The starting design was a helical minibinder of 93 residues, set against the strands and adjoining loops of a DUF3859 domain-containing protein from Streptomyces. All structures and outcomes described here were computed rather than measured, so every effect on binding is a prediction.

Target sequence: MEVPIVAAFGGRMWNGMMTREIVLAPNTQVNRPIGSFSVIHVHAPREQAATVRLSVESAGEEARHSLTVGDVFSVQDQRWKFDRIVDLYSPTGDWTVVLARVE

Starting design: NLLPAENEQSPEYDERTERLVYEVKAEFKRKYGKDVKATTLFMLLNAVLGLKREGVTDDDEIIEIGVEIAKRQPNLSAEDAERIVKMIFSRLQ

Predicted complex (target, then binder):
């Protein structure tokens, strides 16, 4: 029995439940305590690394980043990485951009 | 003209979409005294462009769907959602 299930396993559940990751689908905004995130666009030429143009708002400040996989950027005093894109060439356009907190 | 394949990498695409978003942000602030997050405006712009790319041709339908998406945002009233989507749409014409 896992009671309380989510909060009691915070470290483990949060690692598996996105406390260290932000997942951005097309046409979405993710709101976290650190800030709000949305993808402006993804460019994925067949023979080159994919790039993402990212919009971030945190503490009333706005930033835009052009990132390739592995690039690190700051949100206030936290460091975040463009970790990967999942299903980049999905025929239904169901890619997701994954941002990971750097430790 | 924001065609999907040829616009995804273009510096001109980035400049045009960012200009549109920040112009809408400024206009909304000027007219209604409220500050809308750029992240929200990019999301809504992408929703409207996605509908046009999928072949939705009826302007009223695009606006109606865009407004429904905008109304899901926790800090937007239905009135403000409609205002924002219409501002975005008009600047795409």

The binder's third helix lay at the centre of the interface. Its Thr39 nestled among the target's Gln29, Ser36, Phe37, Ser55 and Val56, its Phe42 covered the target's Ile40, and its Asn46 hydrogen-bonded to the backbone of a target strand. From the second helix, Glu18 formed salt bridges with the target's Arg53 and Arg64, while Tyr22 reached the target's Glu62 and Arg64. The first helix and the beginning of the second rested against the target's His41 and His43.

The first trial put isoleucine in place of Phe42, and the predicted effect on binding was stabilizing. The phenyl ring had lain against the target's Ile40, Ser55 and Arg64. The smaller, branched side chain kept Ile40 and touched Ser38, while the binder's Glu18 and Ala38 gained contact with the target's Ile40 and Glu62, respectively. Less bulk may have let these neighbours settle closer. The replacement was carried forward.

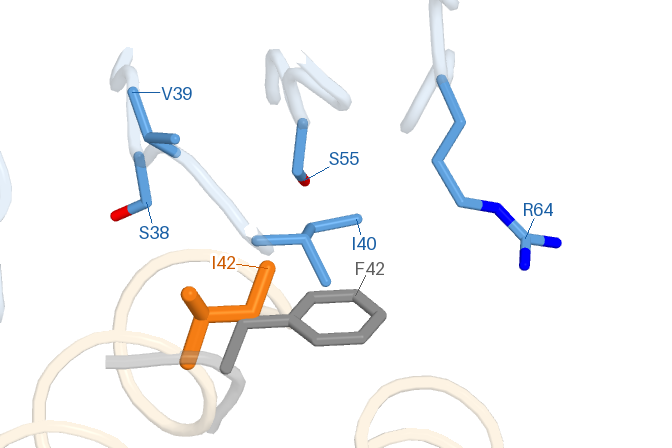
Isoleucine in place of Phe42 beside target Ser38, Ile40, Ser55 and Arg64, with the old side chain gray, the new one orange and target residues blue. Here and below, any dashes link polar atoms that lie close in one sampled model; some don't hold up in repeat predictions, and the text doesn't count them.

With tyrosine in place of Ala38, predicted binding went down. Alanine had touched only the target's Glu62, whereas tyrosine also reached Ser55 and Arg64 and made a backbone hydrogen bond to Glu57. However, the binder's Glu18 lost its packing against the target's Ile40 and Arg53, suggesting that the ring found room at a neighbour's expense. Alanine was retained.

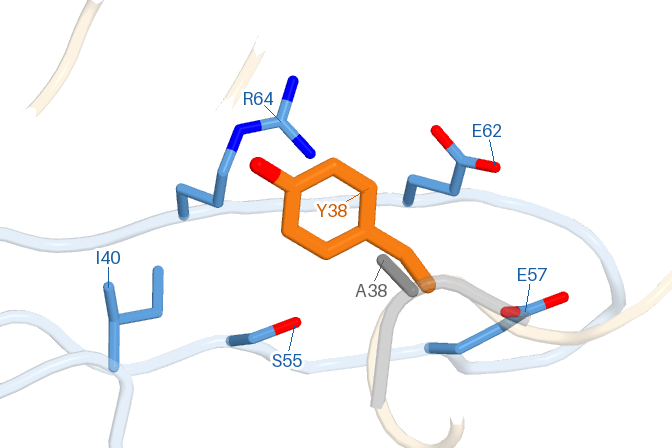
Tyrosine in place of Ala38, with target Ser55, Glu57, Glu62 and Arg64.

The third trial combined glutamate in place of Gln9 with isoleucine in place of Tyr22, and the variant was predicted to associate less readily than the best design so far. Gln9 had made a backbone hydrogen bond to the target's His43, and Tyr22 had hydrogen-bonded to the target's Glu62 and Arg64. Neither new residue held a lasting contact, and the binder shifted. Either loss could have been responsible, and both replacements were dropped.

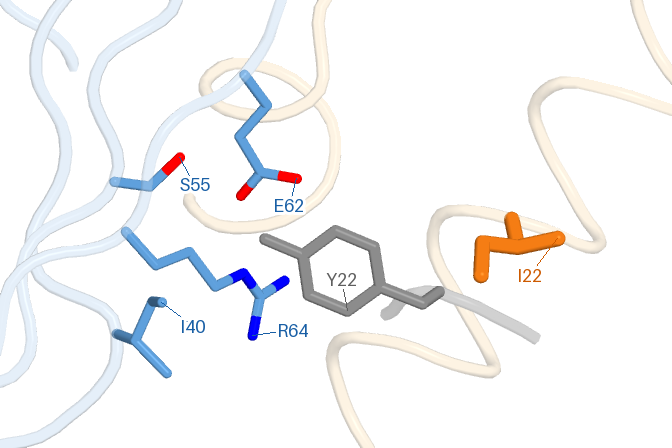
Isoleucine in place of Tyr22, with target Glu62 and Arg64.

With phenylalanine in place of Tyr22, one would expect weaker binding. The ring still rested on the target's Glu62 and Arg64, but without its hydroxyl it could no longer hydrogen-bond to them. No other contact changed, which implied that these charged residues were better served by a polar partner than by ring packing alone. Tyrosine stayed.

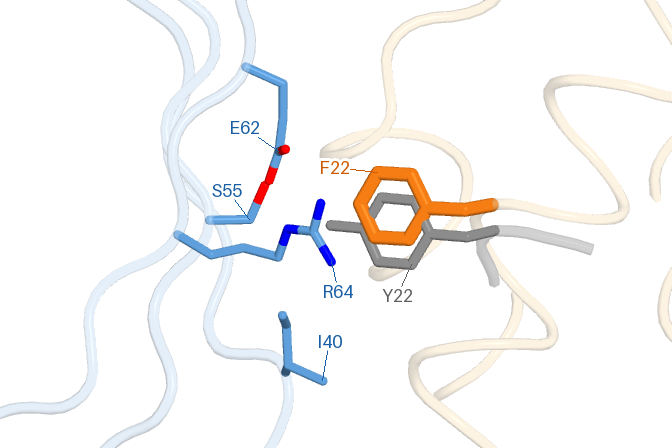
Phenylalanine in place of Tyr22, with target Ile40, Ser55, Glu62 and Arg64.

The fifth trial placed lysine in place of Thr17 and phenylalanine in place of Ile42, and the computed verdict was stabilizing. Threonine had made no regular contact. The longer lysine lay along the target's Ile40 and hydrogen-bonded to that residue's backbone and to His41. The restored ring met the target's Ile40 and Ser55, and the binder moved, gaining backbone hydrogen bonds from its first helix. Because phenylalanine had earlier fared worse than isoleucine, lysine seemed the likelier source of the gain, though it was not tested alone. Both were carried forward.

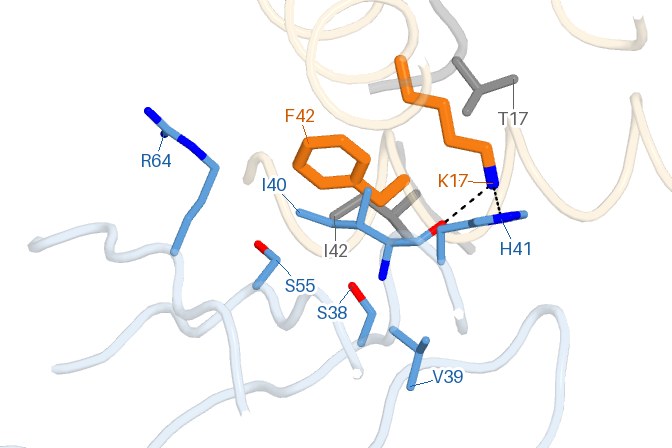
Lysine in place of Thr17 and phenylalanine in place of Ile42, with target Ile40, His41 and Ser55.

With tyrosine in place of Lys17 and serine in place of Thr39, predicted binding fell steeply. The variant could not be placed reliably on the target, so its contacts were unknown. In general terms, tyrosine lacks lysine's flexible, charged tip, and serine lacks the methyl group with which threonine fills space, but their effects could not be separated. Neither was kept.

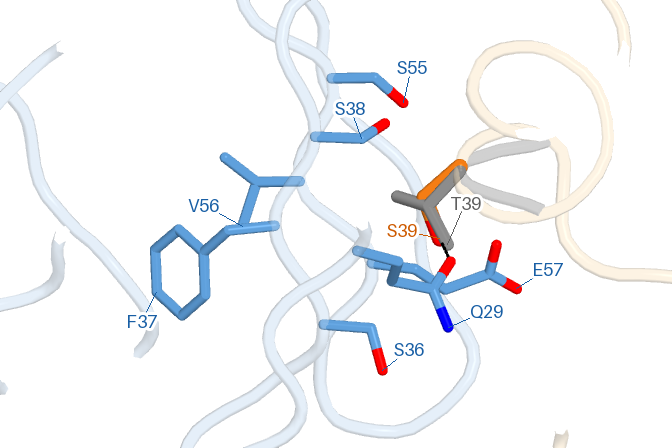
Serine in place of Thr39, with target Gln29, Ser36, Phe37, Ser38, Ser55 and Val56.

A variant with tyrosine in place of Thr39 was predicted to associate far less readily. Threonine had hydrogen-bonded to the target's Gln29 and, through the backbone, to Ser38. Tyrosine lost those bonds and lay instead against the target's Asn27, Thr28, Gln29 and Ser38, with the whole binder displaced. The ring was probably too large for the niche that threonine had occupied, and it was rejected.

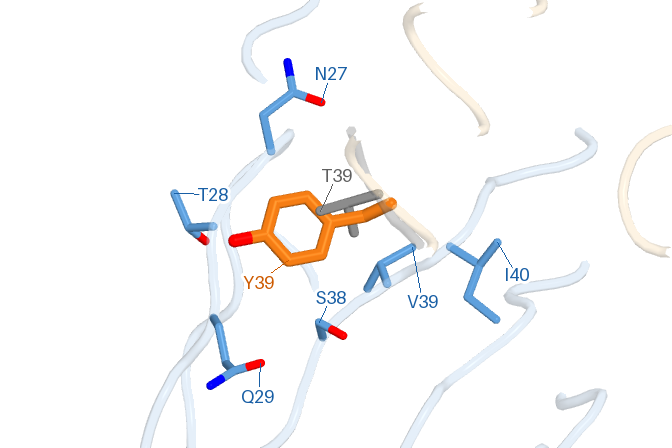
Tyrosine in place of Thr39, with the old binder laid onto the new pose near target Asn27, Thr28, Gln29 and Ser38.

The eighth trial joined alanine in place of Asp14 with aspartate in place of Tyr22, giving a design expected to bind more tightly. Asp14 had hydrogen-bonded to the target's His43 and touched Arg53, whereas alanine leaned on His41. At position 22, a salt bridge to the target's Arg64 succeeded tyrosine's hydrogen bonds. This fitted the idea that the position needed a polar partner for the arginine more than a ring, although the credit could not be divided. Both replacements entered the best design so far.

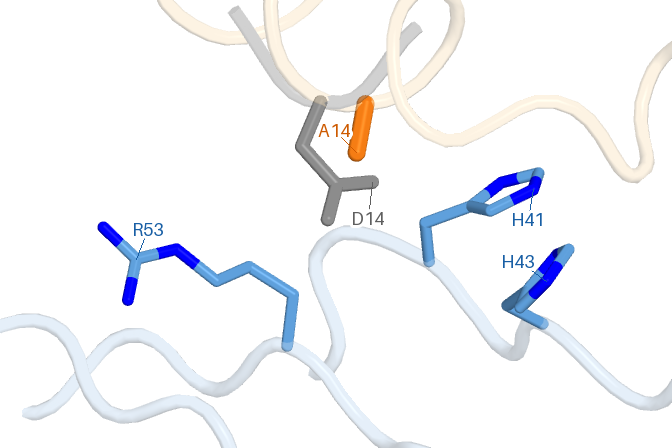
Alanine in place of Asp14, with target His41, His43 and Arg53.

Isoleucine in place of Phe42, together with aspartate in place of Asn46, was computed to be destabilizing. Isoleucine again exchanged the target's Ser55 and Arg64 for Ser38. Aspartate still touched the target's Asn27 but lost asparagine's hydrogen bond to the backbone of target Val39, plausibly because a carboxylate cannot donate one. The binder's Lys17 also lost its bond to the target's His41. Since isoleucine alone had once helped, suspicion fell on aspartate, though the surroundings had changed. Both were discarded.

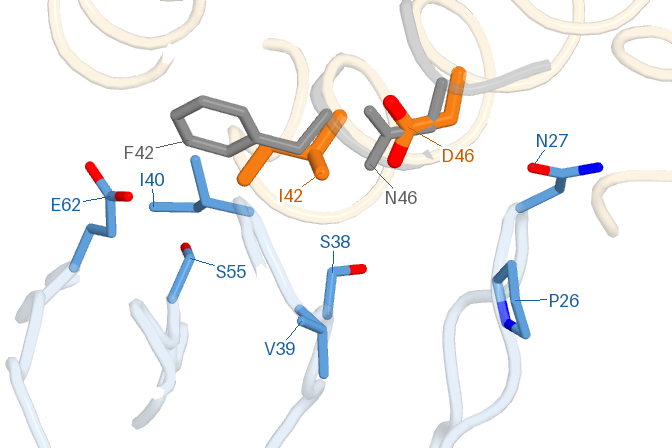
Isoleucine in place of Phe42 and aspartate in place of Asn46, with target Asn27, Ser38, Val39 and Ile40.

The tenth trial put leucine in place of both Lys37 and Phe42, and modelled binding declined. At position 37, leucine stayed against the target's Glu57 but could not reproduce lysine's hydrogen bond to Ser36. At position 42, it held the target's Ile40 and gave up Ser55 and Arg64. Each replacement removed an interaction without adding any, and neither was adopted.

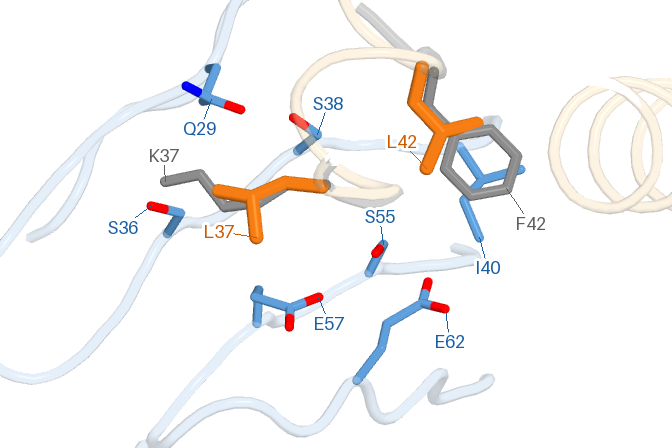
Leucine in place of Lys37 and Phe42, with target Ser36, Ile40, Ser55 and Glu57.

With alanine in place of Pro74 and leucine in place of Phe89, the binder was predicted to associate more readily. Neither original residue had engaged the target consistently. Ala74 only grazed the target's Gln29, and Leu89 made no lasting contact, but the binder's Gln73 gained a backbone hydrogen bond to Gln29. Removing the rigid proline may have freed the adjacent backbone, although an indirect effect of leucine could not be excluded. Both were carried forward.

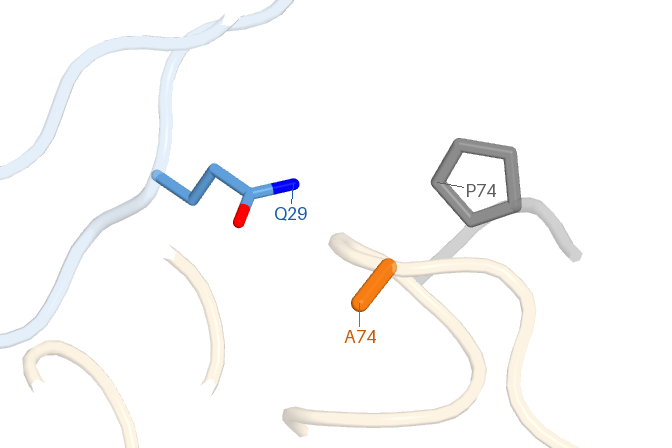
Alanine in place of Pro74 near target Gln29, with the old binder laid onto the new pose.

Given asparagine in place of Gln9 and glutamine in place of Lys17, one would expect binding about as tight as before. Asn9 merely brushed the target's His43, where Gln9 had made a backbone hydrogen bond. Gln17 lost the target's His41 but preserved both the packing against Ile40 and the bond to its backbone, so a neutral donor seemed able to do much of lysine's work. The best design so far was unchanged.

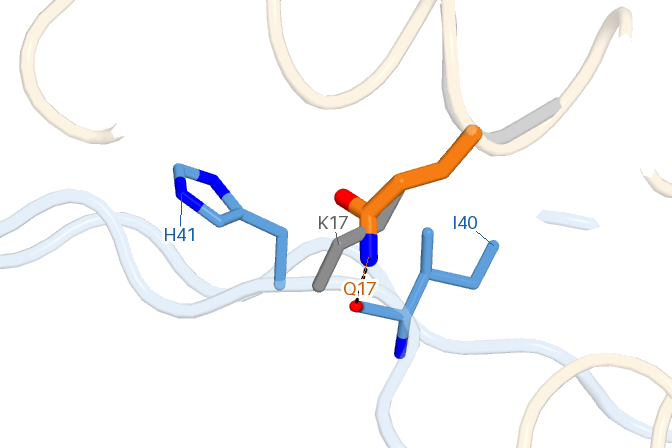
Glutamine in place of Lys17, with target Ile40 and His41.

The thirteenth trial, tyrosine in place of Glu8 with methionine in place of Phe42, was predicted to destabilize binding. The backbone hydrogen bond at position 8 moved from the target's His41 to His43. Methionine, like leucine before it, reached only the target's Ile40, and the binder's Asn46 lost a bond to the backbone of target Pro26. The cost could have arisen at either site, and the pair was set aside.

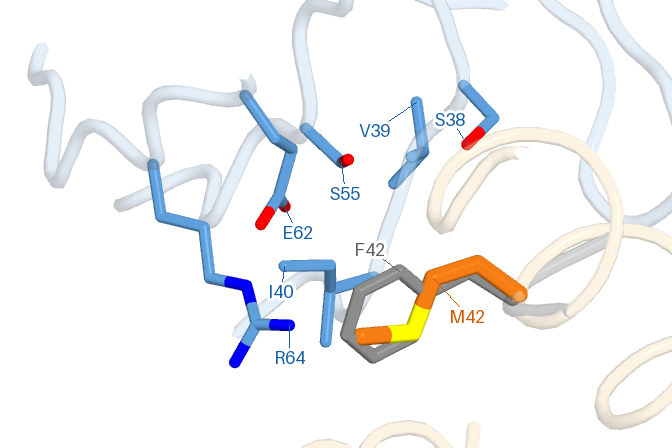
Methionine in place of Phe42, with target Ile40, Ser55 and Arg64.

With arginine in place of Lys17, computed binding went down. Arginine kept the positive charge and still lay against the target's Ile40 and His41, but it hydrogen-bonded to neither. Taken with the glutamine variant, this suggested that a well-placed donor mattered more here than charge. Lysine remained.

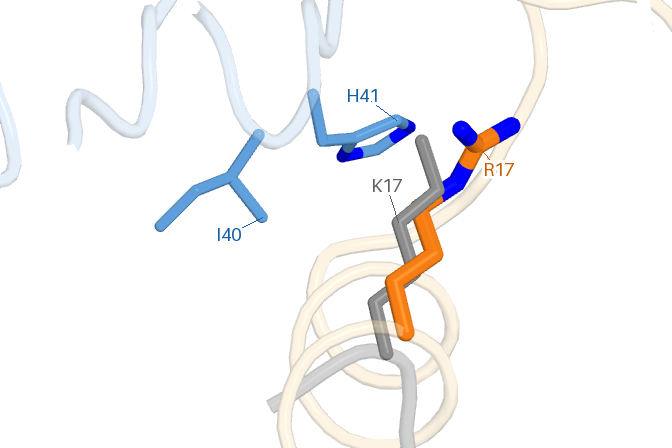
Arginine in place of Lys17, with target Ile40 and His41.

A variant with valine in place of Lys17 and tyrosine in place of Thr39 was modelled as associating far less readily. Short, nonpolar valine scarcely reached the target's Ile40. Tyrosine touched the target's Gln29, Ser36 and Glu57 without making threonine's hydrogen bonds, and the nearby binder residues Lys37 and Thr40 lost bonds too. Tyrosine had already been very costly alone, so valine's share was uncertain. Neither was retained.

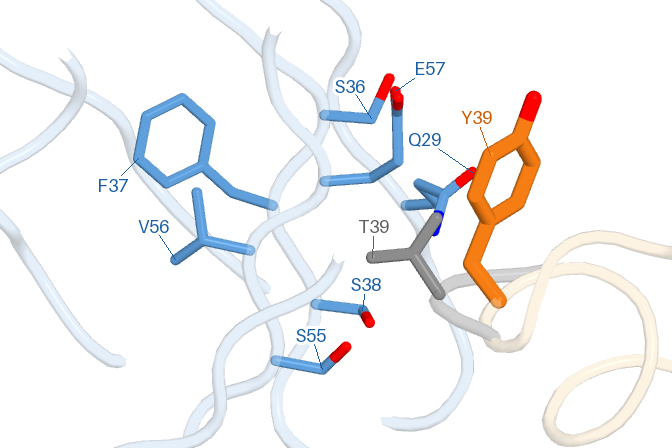
Tyrosine in place of Thr39, with target Gln29, Ser36, Ser38 and Glu57.

The sixteenth trial paired proline in place of Ala38 with methionine in place of Leu76, and the design was expected to bind about as tightly as the best design so far. Proline rested on the target's Glu62 just as alanine had, and position 76 made no steady contact with either side chain. A compact residue seemed acceptable at position 38 where tyrosine had not been. These replacements were not taken up.

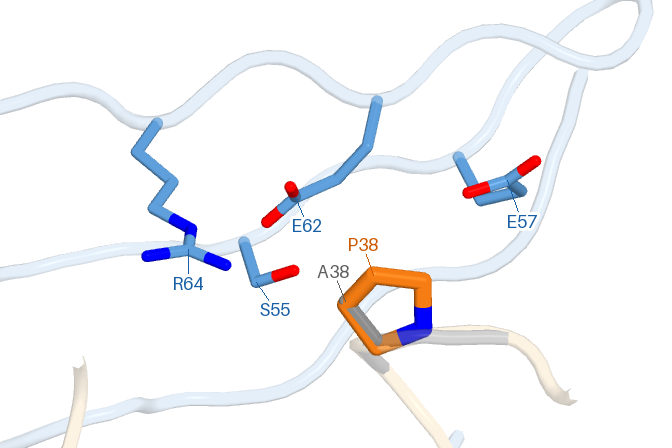
Proline in place of Ala38, with target Ser55, Glu57, Glu62 and Arg64.

For tyrosine in place of Lys37 with glutamine in place of Thr39, the predicted verdict was destabilizing. Tyrosine touched the target's Ser36 and Glu57 but lacked lysine's hydrogen bond. Glutamine spread more widely than threonine and bonded to the target's Ser55 instead of Gln29, while the binder's Gln73 lost a backbone bond to that same Gln29. Broader contact apparently did not repay the lost bonds, and both replacements were dropped.

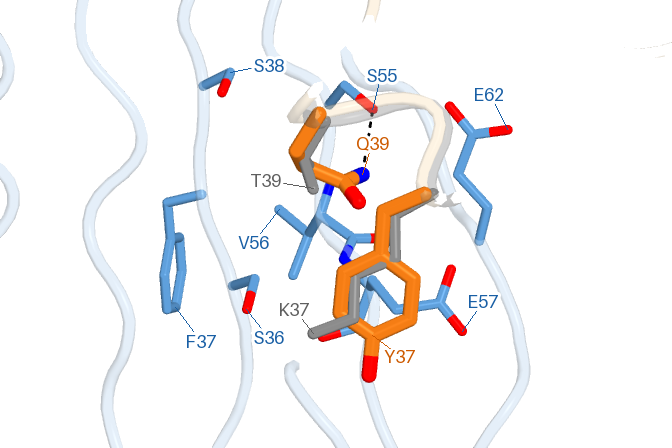
Tyrosine in place of Lys37 and glutamine in place of Thr39, with target Ser36, Ser38, Ser55 and Glu57.

With glycine in place of Glu12 and lysine in place of Glu64, predicted binding stayed about level. Neither binder position engaged the target steadily before or after, which probably explained why even a charge reversal mattered little. The best design so far stood.

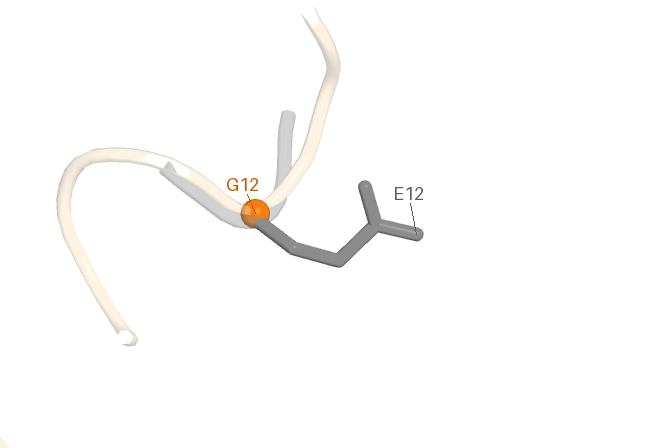
Glycine in place of Glu12, with no target residue close enough to be drawn.

The overall best was the design from the eleventh trial, predicted to bind far better than the start. It carried alanine in place of Asp14, lysine in place of Thr17, aspartate in place of Tyr22, alanine in place of Pro74 and leucine in place of Phe89.

Final design: NLLPAENEQSPEYAERKERLVDEVKAEFKRKYGKDVKATTLFMLLNAVLGLKREGVTDDDEIIEIGVEIAKRQANLSAEDAERIVKMILSRLQ

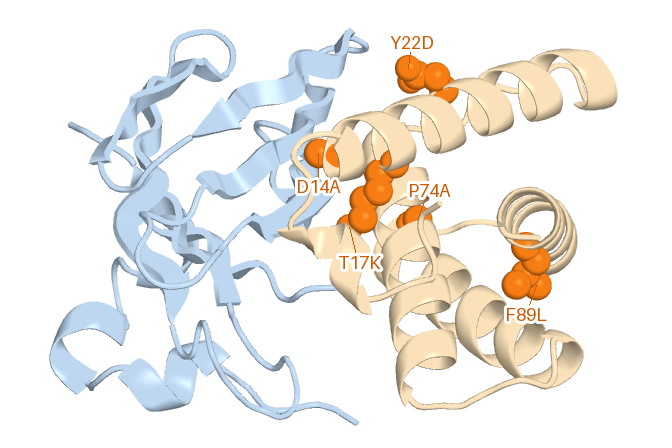
The whole final complex, with the target pale blue, the binder pale orange and side chains that differ from the start as orange spheres.

Against this target, the predictions favored a binder centred on a small, branched, hydrogen-bonding threonine at position 39, with a compact residue at 38 and no large ring at either. Position 17 called for a long, flexible donor able to reach the backbone of the target's Ile40. Lysine served and glutamine appeared adequate, but arginine fell short. Facing the target's Arg53 and Arg64, the favored design offered the acids Glu18 and Asp22, and variants with a nonpolar residue at 22 fared worse.

Position 42 covered the target's Ile40 with a hydrophobic side chain. Phenylalanine did so in the best design, although isoleucine won the only isolated comparison. On the weaker evidence of paired replacements, the predictions also favored keeping the donors Lys37 and Asn46, and letting the backbone of Gln73 reach the target's Gln29. Throughout, they tended to disfavor added bulk that displaced a neighbour or cost a well-placed hydrogen bond.